# Side-chain replacements in a minibinder against an Ignisphaera proteasome assembly chaperone family protein

Target sequence (possibly one domain of the protein): MKGYKVNIVKPISFNTKPVLVTGFHGYGAVGYLATRYMVSKLGMELIGFIETPFTVDFTSVEEYGFSKPHEIFAKQLNDIGVIVVLNRVNPERRFISSYVKAFIDIVMNFNVDEVFLIGGLDMRFREGVEEFRWLKTKSSKRELNAPYFIRGAYIVGPLASLILALNEYNIPATTNFSIYRT

Starting minibinder, 92 residues: MGKKERLRFIINDLLDFAEAFADEGGDKGKELLKILDAILDALDEDDFEAIEEKLSEAKDFVEANMKDRGNLYESLMALLEEAERIFKEYAE

Modelled complex:
Amino acid sequence: MKGYKVNIVKPISFNTKPVLVTGFHGYGAVGYLATRYMVSKLGMELIGFIETPFTVDFTSVEEYGFSKPHEIFAKQLNDIGVIVVLNRVNPERRFISSYVKAFIDIVMNFNVDEVFLIGGLDMRFREGVEEFRWLKTKSSKRELNAPYFIRGAYIVGPLASLILALNEYNIPATTNFSIYRT
Amino acid sequence: MGKKERLRFIINDLLDFAEAFADEGGDKGKELLKILDAILDALDEDDFEAIEEKLSEAKDFVEANMKDRGNLYESLMALLEEAERIFKEYAE
Repeated sequence: MKGYKVNIVKPISFNTKPVLVTGFHGYGAVGYLATRYMVSKLGMELIGFIETPFTVDFTSVEEYGFSKPHEIFAKQLNDIGVIVVLNRVNPERRFISSYVKAFIDIVMNFNVDEVFLIGGLDMRFREGVEEFRWLKTKSSKRELNAPYFIRGAYIVGPLASLILALNEYNIPATTNFSIYRT
Repeated sequence: MGKKERLRFIINDLLDFAEAFADEGGDKGKELLKILDAILDALDEDDFEAIEEKLSEAKDFVEANMKDRGNLYESLMALLEEAERIFKEYAE
């Protein structure tokens, strides 16, 4: 069966279990823009990509070559190893299950300590002066100094698919929903 | 990434909401799915008049039929408004 799959092209090792950060397009494109900014600002190195199950028909010129839809960057920062999965496009809806499996493969193969997901939240959901809301999978022991995600509000798209899978696989994960106004 | 693809991603999120709603057995959910699919078809053809018309139709539909859905309604409207902002930039 064709699907997304991980392709690591540059070996890397970490001093400690790394953290993995990712995000997608969605409200305000917050997840994509935040992760793109992180890769650039930290000078992270391309180490691989998540290969698509279809022929790709777009690219861009980057300092490392031609971009791919889903790229894996890494860097050892002092005492913390960081992996970023940069999603320049969202995964195709009909292949989302294989994308999720590929993402879990990255978590397992790199012995990831915790996954951090980044999304956006419309200002209309703000209930005070908070700058973000958050949620965690059952395995995470983190507590953030911000209100938890709104009970009964929906999360959709590839972000939701990852949250559900990370929770089911007992992988520690925290999602930050930055409040965004247009 | 271009504004066309950003718009496509927002519409796909809207489809996920609408599919969940339609699975609860409502003809209203299925009608919303048809409107959203029509937006994607129009986007593939760069038919700006159809995109604008169908986005407006989607908003009117949600306002008329889903105001009592609380956070689901607010999420749908937030995404539709974001789609309209992206579309205006794309059509310029």

The site on this Ignisphaera chaperone family protein consists mostly of loops. Binder helix 1 runs past target His25, Gly26, Val89, Asn90 and Arg93 and meets the hydrophobic side chains of target Tyr154 and Val156. Binder helix 4 faces target Arg124, Phe125 and the Gly152–Tyr154 stretch, and extends to target Tyr27, Gly28 and Thr182. Below, residues belong to the binder unless assigned to the target, and the parent is the best design at that point.

All structures and outcomes here are computed rather than measured, and real binding may differ.

## 1. Phe17Leu

Phe17Leu is predicted to improve binding. In helix 1, leucine rests against target Tyr154 and Val156, as phenylalanine does. Phe21 and Asn71 now reach target Tyr154, and Asn71 hydrogen-bonds to the backbone of target Gly152, while Asp16 loses contact with target Val156 and Gly157. The benefit may therefore come from how the neighbours settle in this particular design. The mutant becomes the parent.

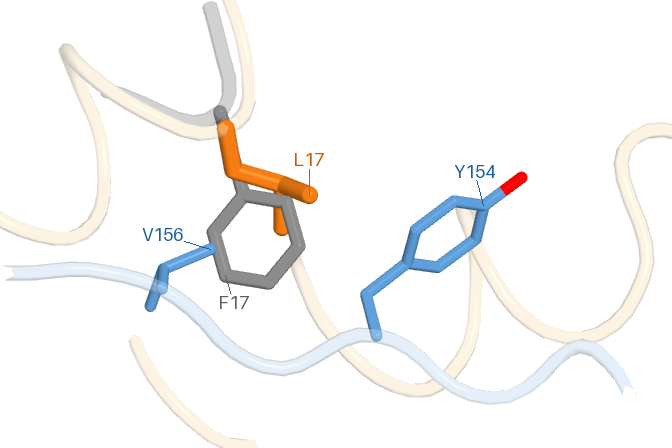
Phe17Leu beside target Tyr154 and Val156, with the old side chain in gray, the new one in orange and target residues in blue. Each close-up shows one of several predicted models, with close polar atoms joined by dashes; a bond that most other predictions lack is treated as absent in the text.

## 2. Glu74Met

Glu74Met leaves predicted affinity about the same. This helix 4 position loses its salt bridge to target Arg124 but still lies against that residue and target Phe125. Methionine's nonpolar contact may make up for the missing charge pair. The parent is retained.

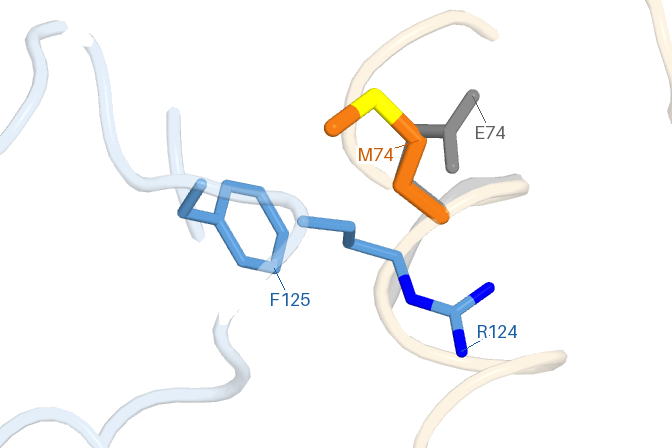
Glu74Met with target Arg124 and Phe125.

## 3. Glu82Gln

Glu82Gln is expected to reduce affinity. In helix 4, glutamate touches target Tyr27 and hydrogen-bonds to the backbone of target Gly28. Glutamine keeps the tyrosine contact but bonds instead to target Tyr180 and the backbone of target Gly26. A carboxylate is a strong acceptor for backbone NH groups, so it plausibly suits this loop better than a neutral amide. Glu82 stays.

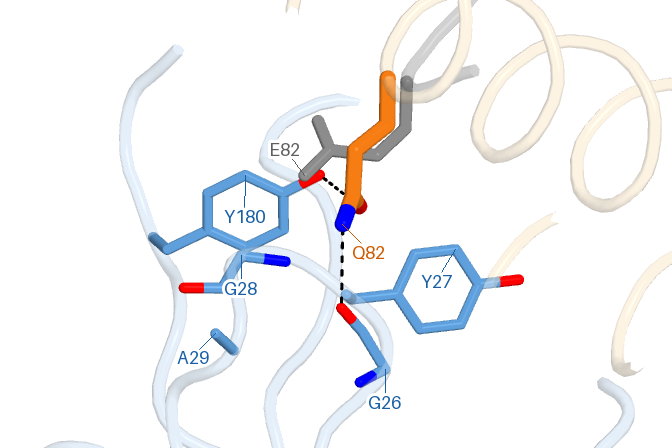
Glu82Gln among target Gly26, Tyr27, Gly28, Ala29 and Tyr180.

## 4. Asp13Ser + Phe21Ile + Ser75Lys + Glu81Asp

The Asp13Ser + Phe21Ile + Ser75Lys + Glu81Asp mutant is far less likely to bind, by the model. In the parent, Asp13 meets target Val156, Phe21 meets target Tyr154, Ser75 grazes target Phe125 and Tyr154, and Glu81 pairs with target Arg124. The mutant cannot be placed reliably on the target, so its contacts are unknown. A long, charged lysine might crowd the aromatic residues, but no single replacement can be blamed. None is kept.

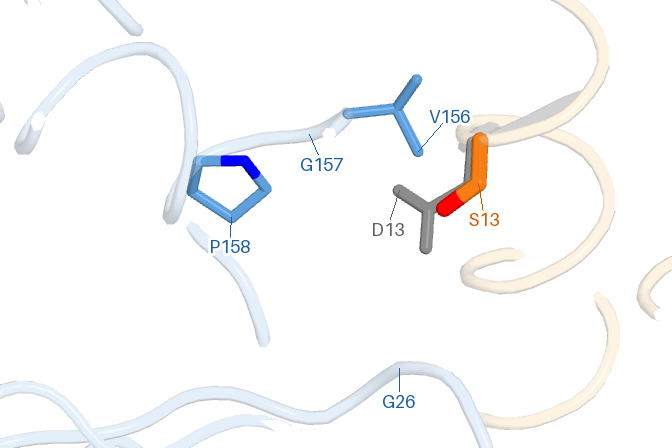
Asp13Ser, with the mutant superposed on the parent's pose, near target Gly26, Val156, Gly157 and Pro158.

## 5. Glu19Arg

Glu19Arg is predicted to impair binding. A salt bridge from helix 1 to target Arg93 gives way to two positive charges close together, and both Phe21 and Asn71 lose contact with target Tyr154. Exchanging attraction for repulsion is the likely cause. The parent keeps Glu19.

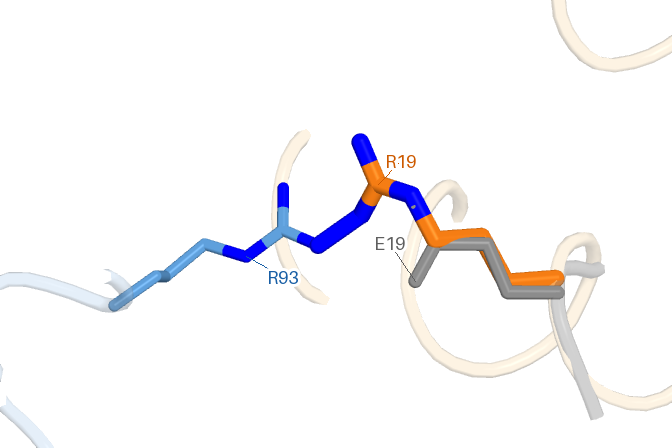
Glu19Arg next to target Arg93.

## 6. Leu79Ser + Glu81Asp + Glu82Asp

Leu79Ser + Glu81Asp + Glu82Asp is expected to reduce affinity sharply. In the parent's helix 4, Leu79 only brushes target Val156, Glu81 pairs with target Arg124, and Glu82 engages target Tyr27 and Gly28. No dependable bound arrangement emerges for the mutant. The shorter Asp82 may fall short of the target backbone, or serine may weaken the binder's own hydrophobic packing, but these possibilities are not separated. The parent stands.

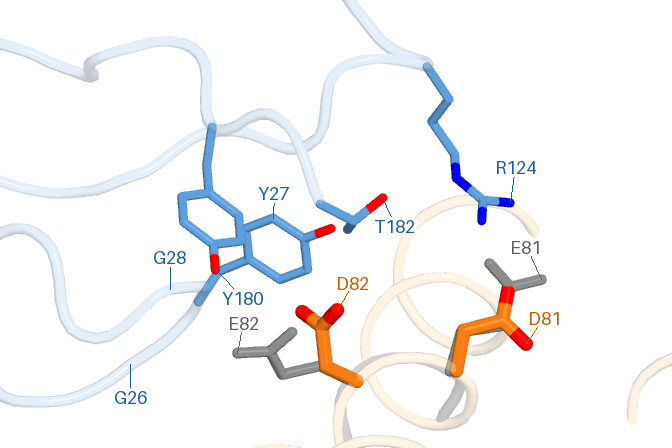
Glu82Asp and Glu81Asp, overlaid on the parent's pose, with target Gly26, Tyr27, Gly28, Arg124, Tyr180 and Thr182.

## 7. Met1Leu + Asn12Asp + Asn71Tyr

Together, Met1Leu + Asn12Asp + Asn71Tyr are expected to enhance affinity. In helix 4, Tyr71 gives up asparagine's hydrogen bond to the backbone of target Gly152, but still covers target Gly152–Tyr154 and adds target Phe125 and Ile150. Asp12 keeps the helix 1 contact with target Arg93, now with a complementary charge, and the terminal residue shifts from target Val89 to target His25. The broader aromatic packing is an attractive explanation, although its share is not isolated. All three replacements are carried forward.

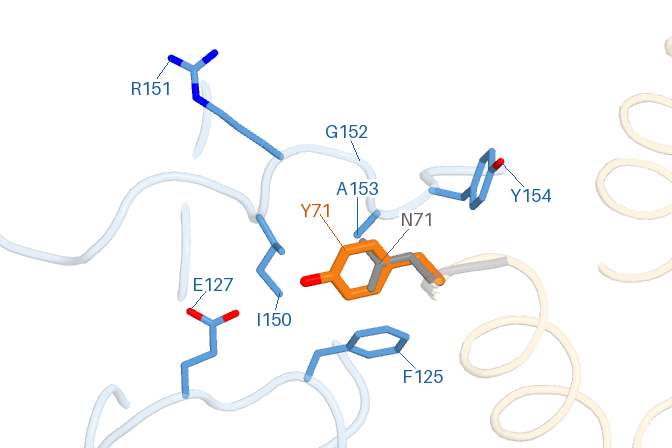
Asn71Tyr with target Phe125, Glu127 and the Ile150–Tyr154 stretch.

## 8. Glu74Met

On the new parent, Glu74Met makes no appreciable difference to predicted binding. Contact with target Arg124 and Phe125 again survives while the salt bridge disappears, suggesting that this charge pair is dispensable. The replacement is not adopted.

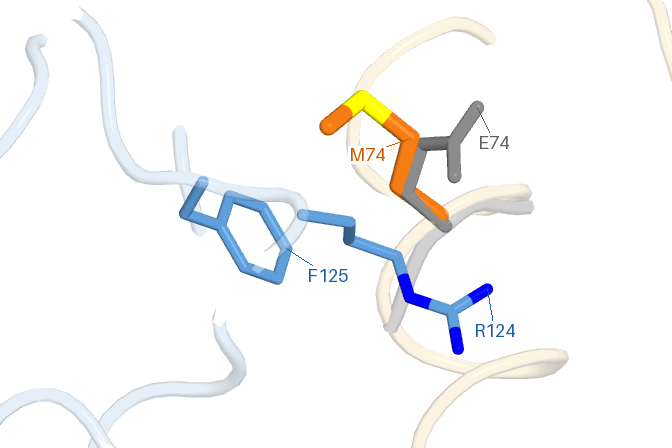
Glu74Met alongside target Arg124 and Phe125.

## 9. Arg6His + Phe9Ala + Ala20Ile + Met77Asp

With Arg6His + Phe9Ala + Ala20Ile + Met77Asp, the design is more likely to bind, by the model. In helix 1, Arg6 only skims target His25 and Ala29, whereas histidine sits against both and hydrogen-bonds to the backbone of target Gly26. Ala9 keeps target His25 and Asn90 but loses target Val89, which Glu5 now touches. Ile20 reaches target Tyr154, where alanine makes no lasting contact.

In helix 4, Asp77 turns a marginal contact with target Arg124 into packing and a salt bridge. Elsewhere, Asp16 regains target Val156 and Gly157, and Arg85 loses its hydrogen bond to target Tyr27. A closer loop fit, added hydrophobic contact and charge pairing could each contribute. This mutant becomes the parent.

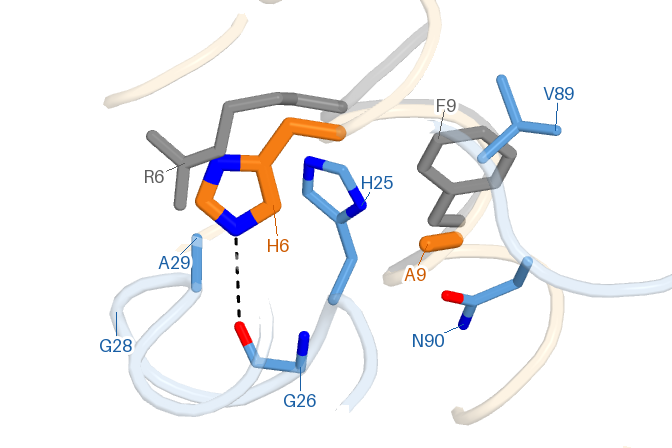
Phe9Ala and Arg6His with target His25, Gly26, Gly28, Ala29, Val89 and Asn90.

## 10. Glu5Val + Asp37Glu

Glu5Val + Asp37Glu is predicted to improve binding. Val5, in helix 1, keeps contact with target Val89 and adds target His25. His6 gains a hydrogen bond to the backbone of target Ala29, while Ala9 loses target Asn90. Position 37, in helix 2, has no persistent target contact with either acid. The contacts suggest that a compact nonpolar residue suits position 5, though valine is not tested alone. Both replacements pass into the parent.

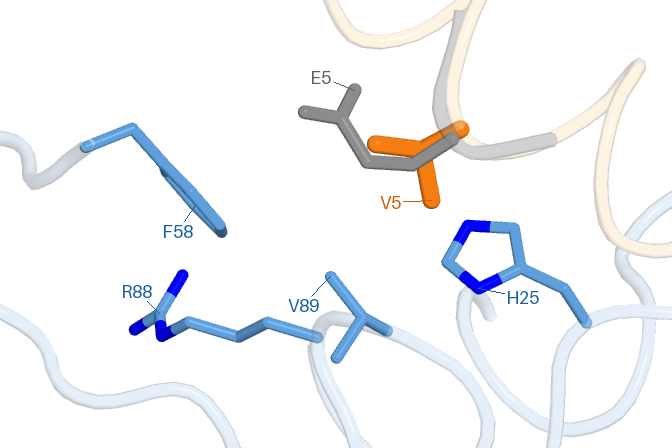
Glu5Val near target His25, Phe58, Arg88 and Val89.

## 11. Asp23Lys + Asn65His

Asp23Lys + Asn65His has little effect on expected affinity. Neither position, in helices 1 and 3 respectively, engages the target consistently before or after replacement, which probably explains why even a charge reversal is tolerated. The parent is unchanged.

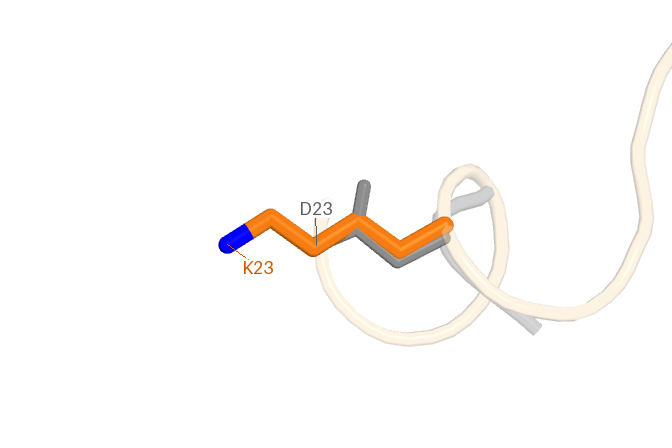
Asp23Lys, with no target residue near enough to be drawn.

## 12. Glu81Asp

The Glu81Asp mutant is about as likely to bind as the parent, by the model. The shorter acid still forms the salt bridge from helix 4 to target Arg124. This points toward the other replacements as the trouble in mutants 4 and 6, although their parent differs and lacks the additional acid at position 77. Glu81 is retained.

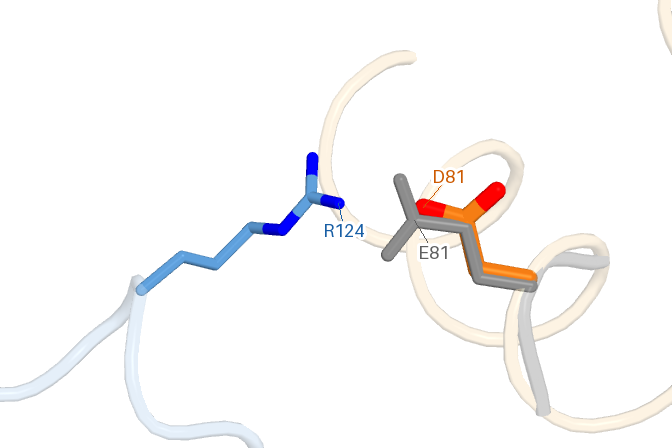
Glu81Asp beside target Arg124.

## 13. Glu74Met

Glu74Met is once more predicted to leave binding essentially unchanged. Methionine stays against target Arg124 and Phe125 but loses the salt bridge and a backbone hydrogen bond to that arginine. Packing of Tyr71 against target Tyr154 and of Asp77 against target Arg124 also lapses. With Asp77 and Glu81 still pairing with the arginine, the charge at position 74 may be redundant. The parent remains as it is.

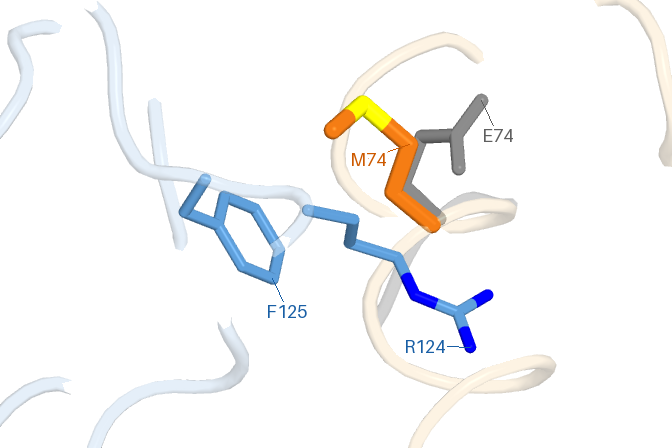
Glu74Met shown with target Arg124 and Phe125.

## 14. Asp16Glu + Leu72Phe

Asp16Glu + Leu72Phe is expected to reduce affinity. In helix 1, Glu16 preserves the salt bridge to target Arg93 and the contact with target Val156, but not the hydrogen bond to the backbone of target Gly157. In helix 4, Phe72 meets target Tyr154 as leucine does. Meanwhile, Ile20 loses that tyrosine and Leu15 loses target Arg93. The longer acid may fit the backbone poorly, or the ring may displace Ile20. Neither replacement is kept.

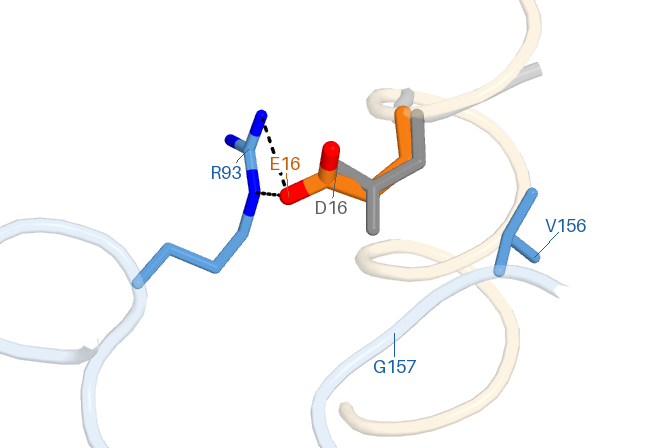
Asp16Glu with target Arg93, Val156 and Gly157.

## 15. Leu1Met + Leu17Met

Predicted affinity holds roughly steady with Leu1Met + Leu17Met. Residue 1 makes only glancing contact with target Phe58 in either form, and Met17 lies against target Tyr154 and Val156 like leucine. These similarly sized nonpolar side chains appear interchangeable here. The parent keeps both leucines.

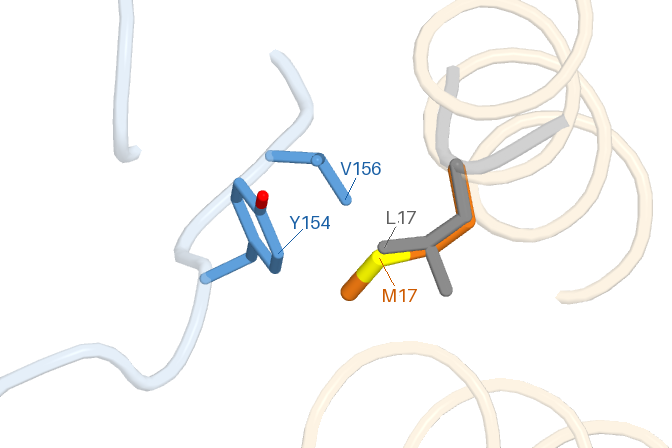
Leu17Met beside target Tyr154 and Val156.

## 16. His6Phe + Asp16Met

His6Phe + Asp16Met is predicted to impair binding. Phe6 still touches target His25, Gly28 and Ala29, but its ring cannot make histidine's hydrogen bonds to the backbone of target Gly26 and Ala29. Met16 lies against target Arg93 and Val156 without the salt bridge or the bond to target Gly157. Target Arg93 gains a salt bridge with Asp12 but loses its pairing with Glu19 and its contact with Leu15. Because both replaced positions keep their packing, lost polar interactions are the probable cause, at either position or both. The mutant is set aside.

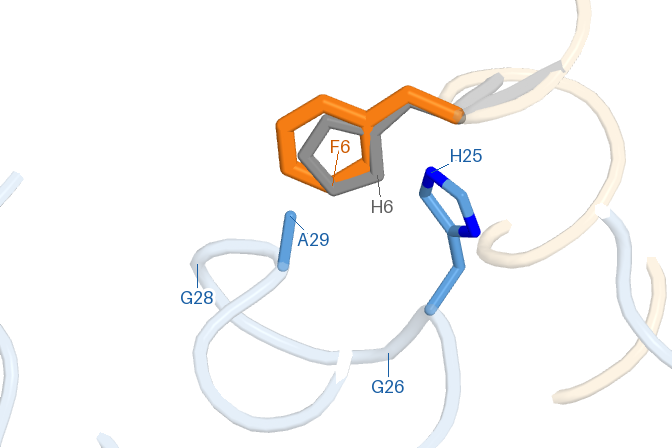
His6Phe with target His25, Gly26, Gly28 and Ala29.

## 17. Ile10Leu + Leu17Phe

Ile10Leu + Leu17Phe is expected to leave affinity much the same. In helix 1, position 10 still meets target Gly26 and position 17 still meets target Tyr154 and Val156, although Tyr71 and Leu72 lose contact with that tyrosine. Leucine's advantage in mutant 1 may thus depend on the surrounding sequence, or Leu10 may compensate; the contacts do not settle this. The parent is retained.

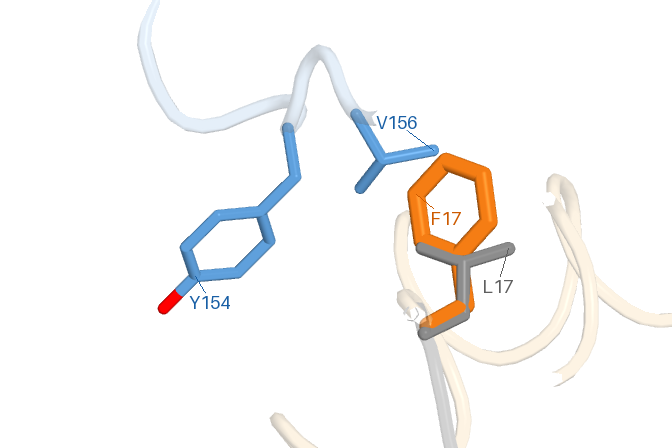
Leu17Phe beside target Tyr154 and Val156.

## Final design and target preferences

The best design overall is mutant 10, which is predicted to bind far better than the starting design. It carries Met1Leu + Glu5Val + Arg6His + Phe9Ala + Asn12Asp + Phe17Leu + Ala20Ile + Asp37Glu + Asn71Tyr + Met77Asp, and its interface is modelled with confidence.

Final sequence: LGKKVHLRAIIDDLLDLAEIFADEGGDKGKELLKILEAILDALDEDDFEAIEEKLSEAKDFVEANMKDRGYLYESLDALLEEAERIFKEYAE

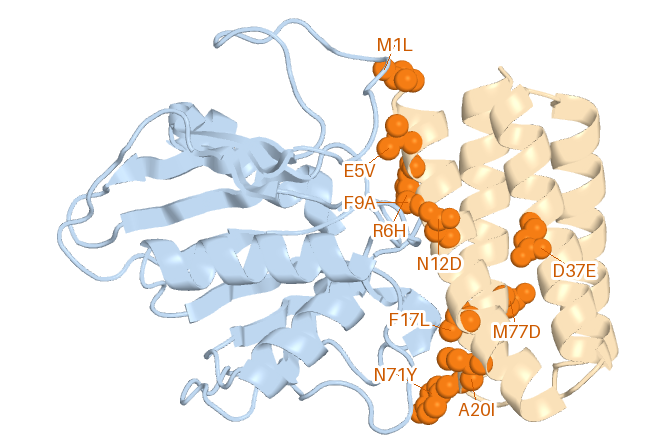
The whole final complex, with the target in pale blue, the binder in pale orange and side chains that differ from the start as orange spheres.

The predictions favor polar side chains that hydrogen-bond to the backbone of the target's loops: His6 to target Gly26 and Ala29, Asp16 to target Gly157, and Glu82 to target Gly28. They also favor acids facing the arginines, with Asp16 and Glu19 at target Arg93 and Asp77 and Glu81 at target Arg124. The latter region is forgiving, accepting aspartate at position 81 or methionine at position 74.

Nonpolar contact completes the interface. The favored design places compact Val5 and Ala9 against target His25, aliphatic Leu17, Ile20 and Leu72 around target Tyr154, and aromatic Tyr71 across target Phe125 and Ile150. Position 17 also accommodates methionine or phenylalanine in the later combinations. Many of these preferences, polar and nonpolar alike, rest on grouped replacements.

The clearest things to avoid, according to the predictions, are a positive charge at position 19 and a neutral amide at position 82. Combinations that remove the backbone hydrogen bonds made by His6 or Asp16 are also disfavored. The heaviest predicted losses accompany simultaneous changes at positions 13, 21, 75 and 81, or the joint shortening of side chains 79, 81 and 82.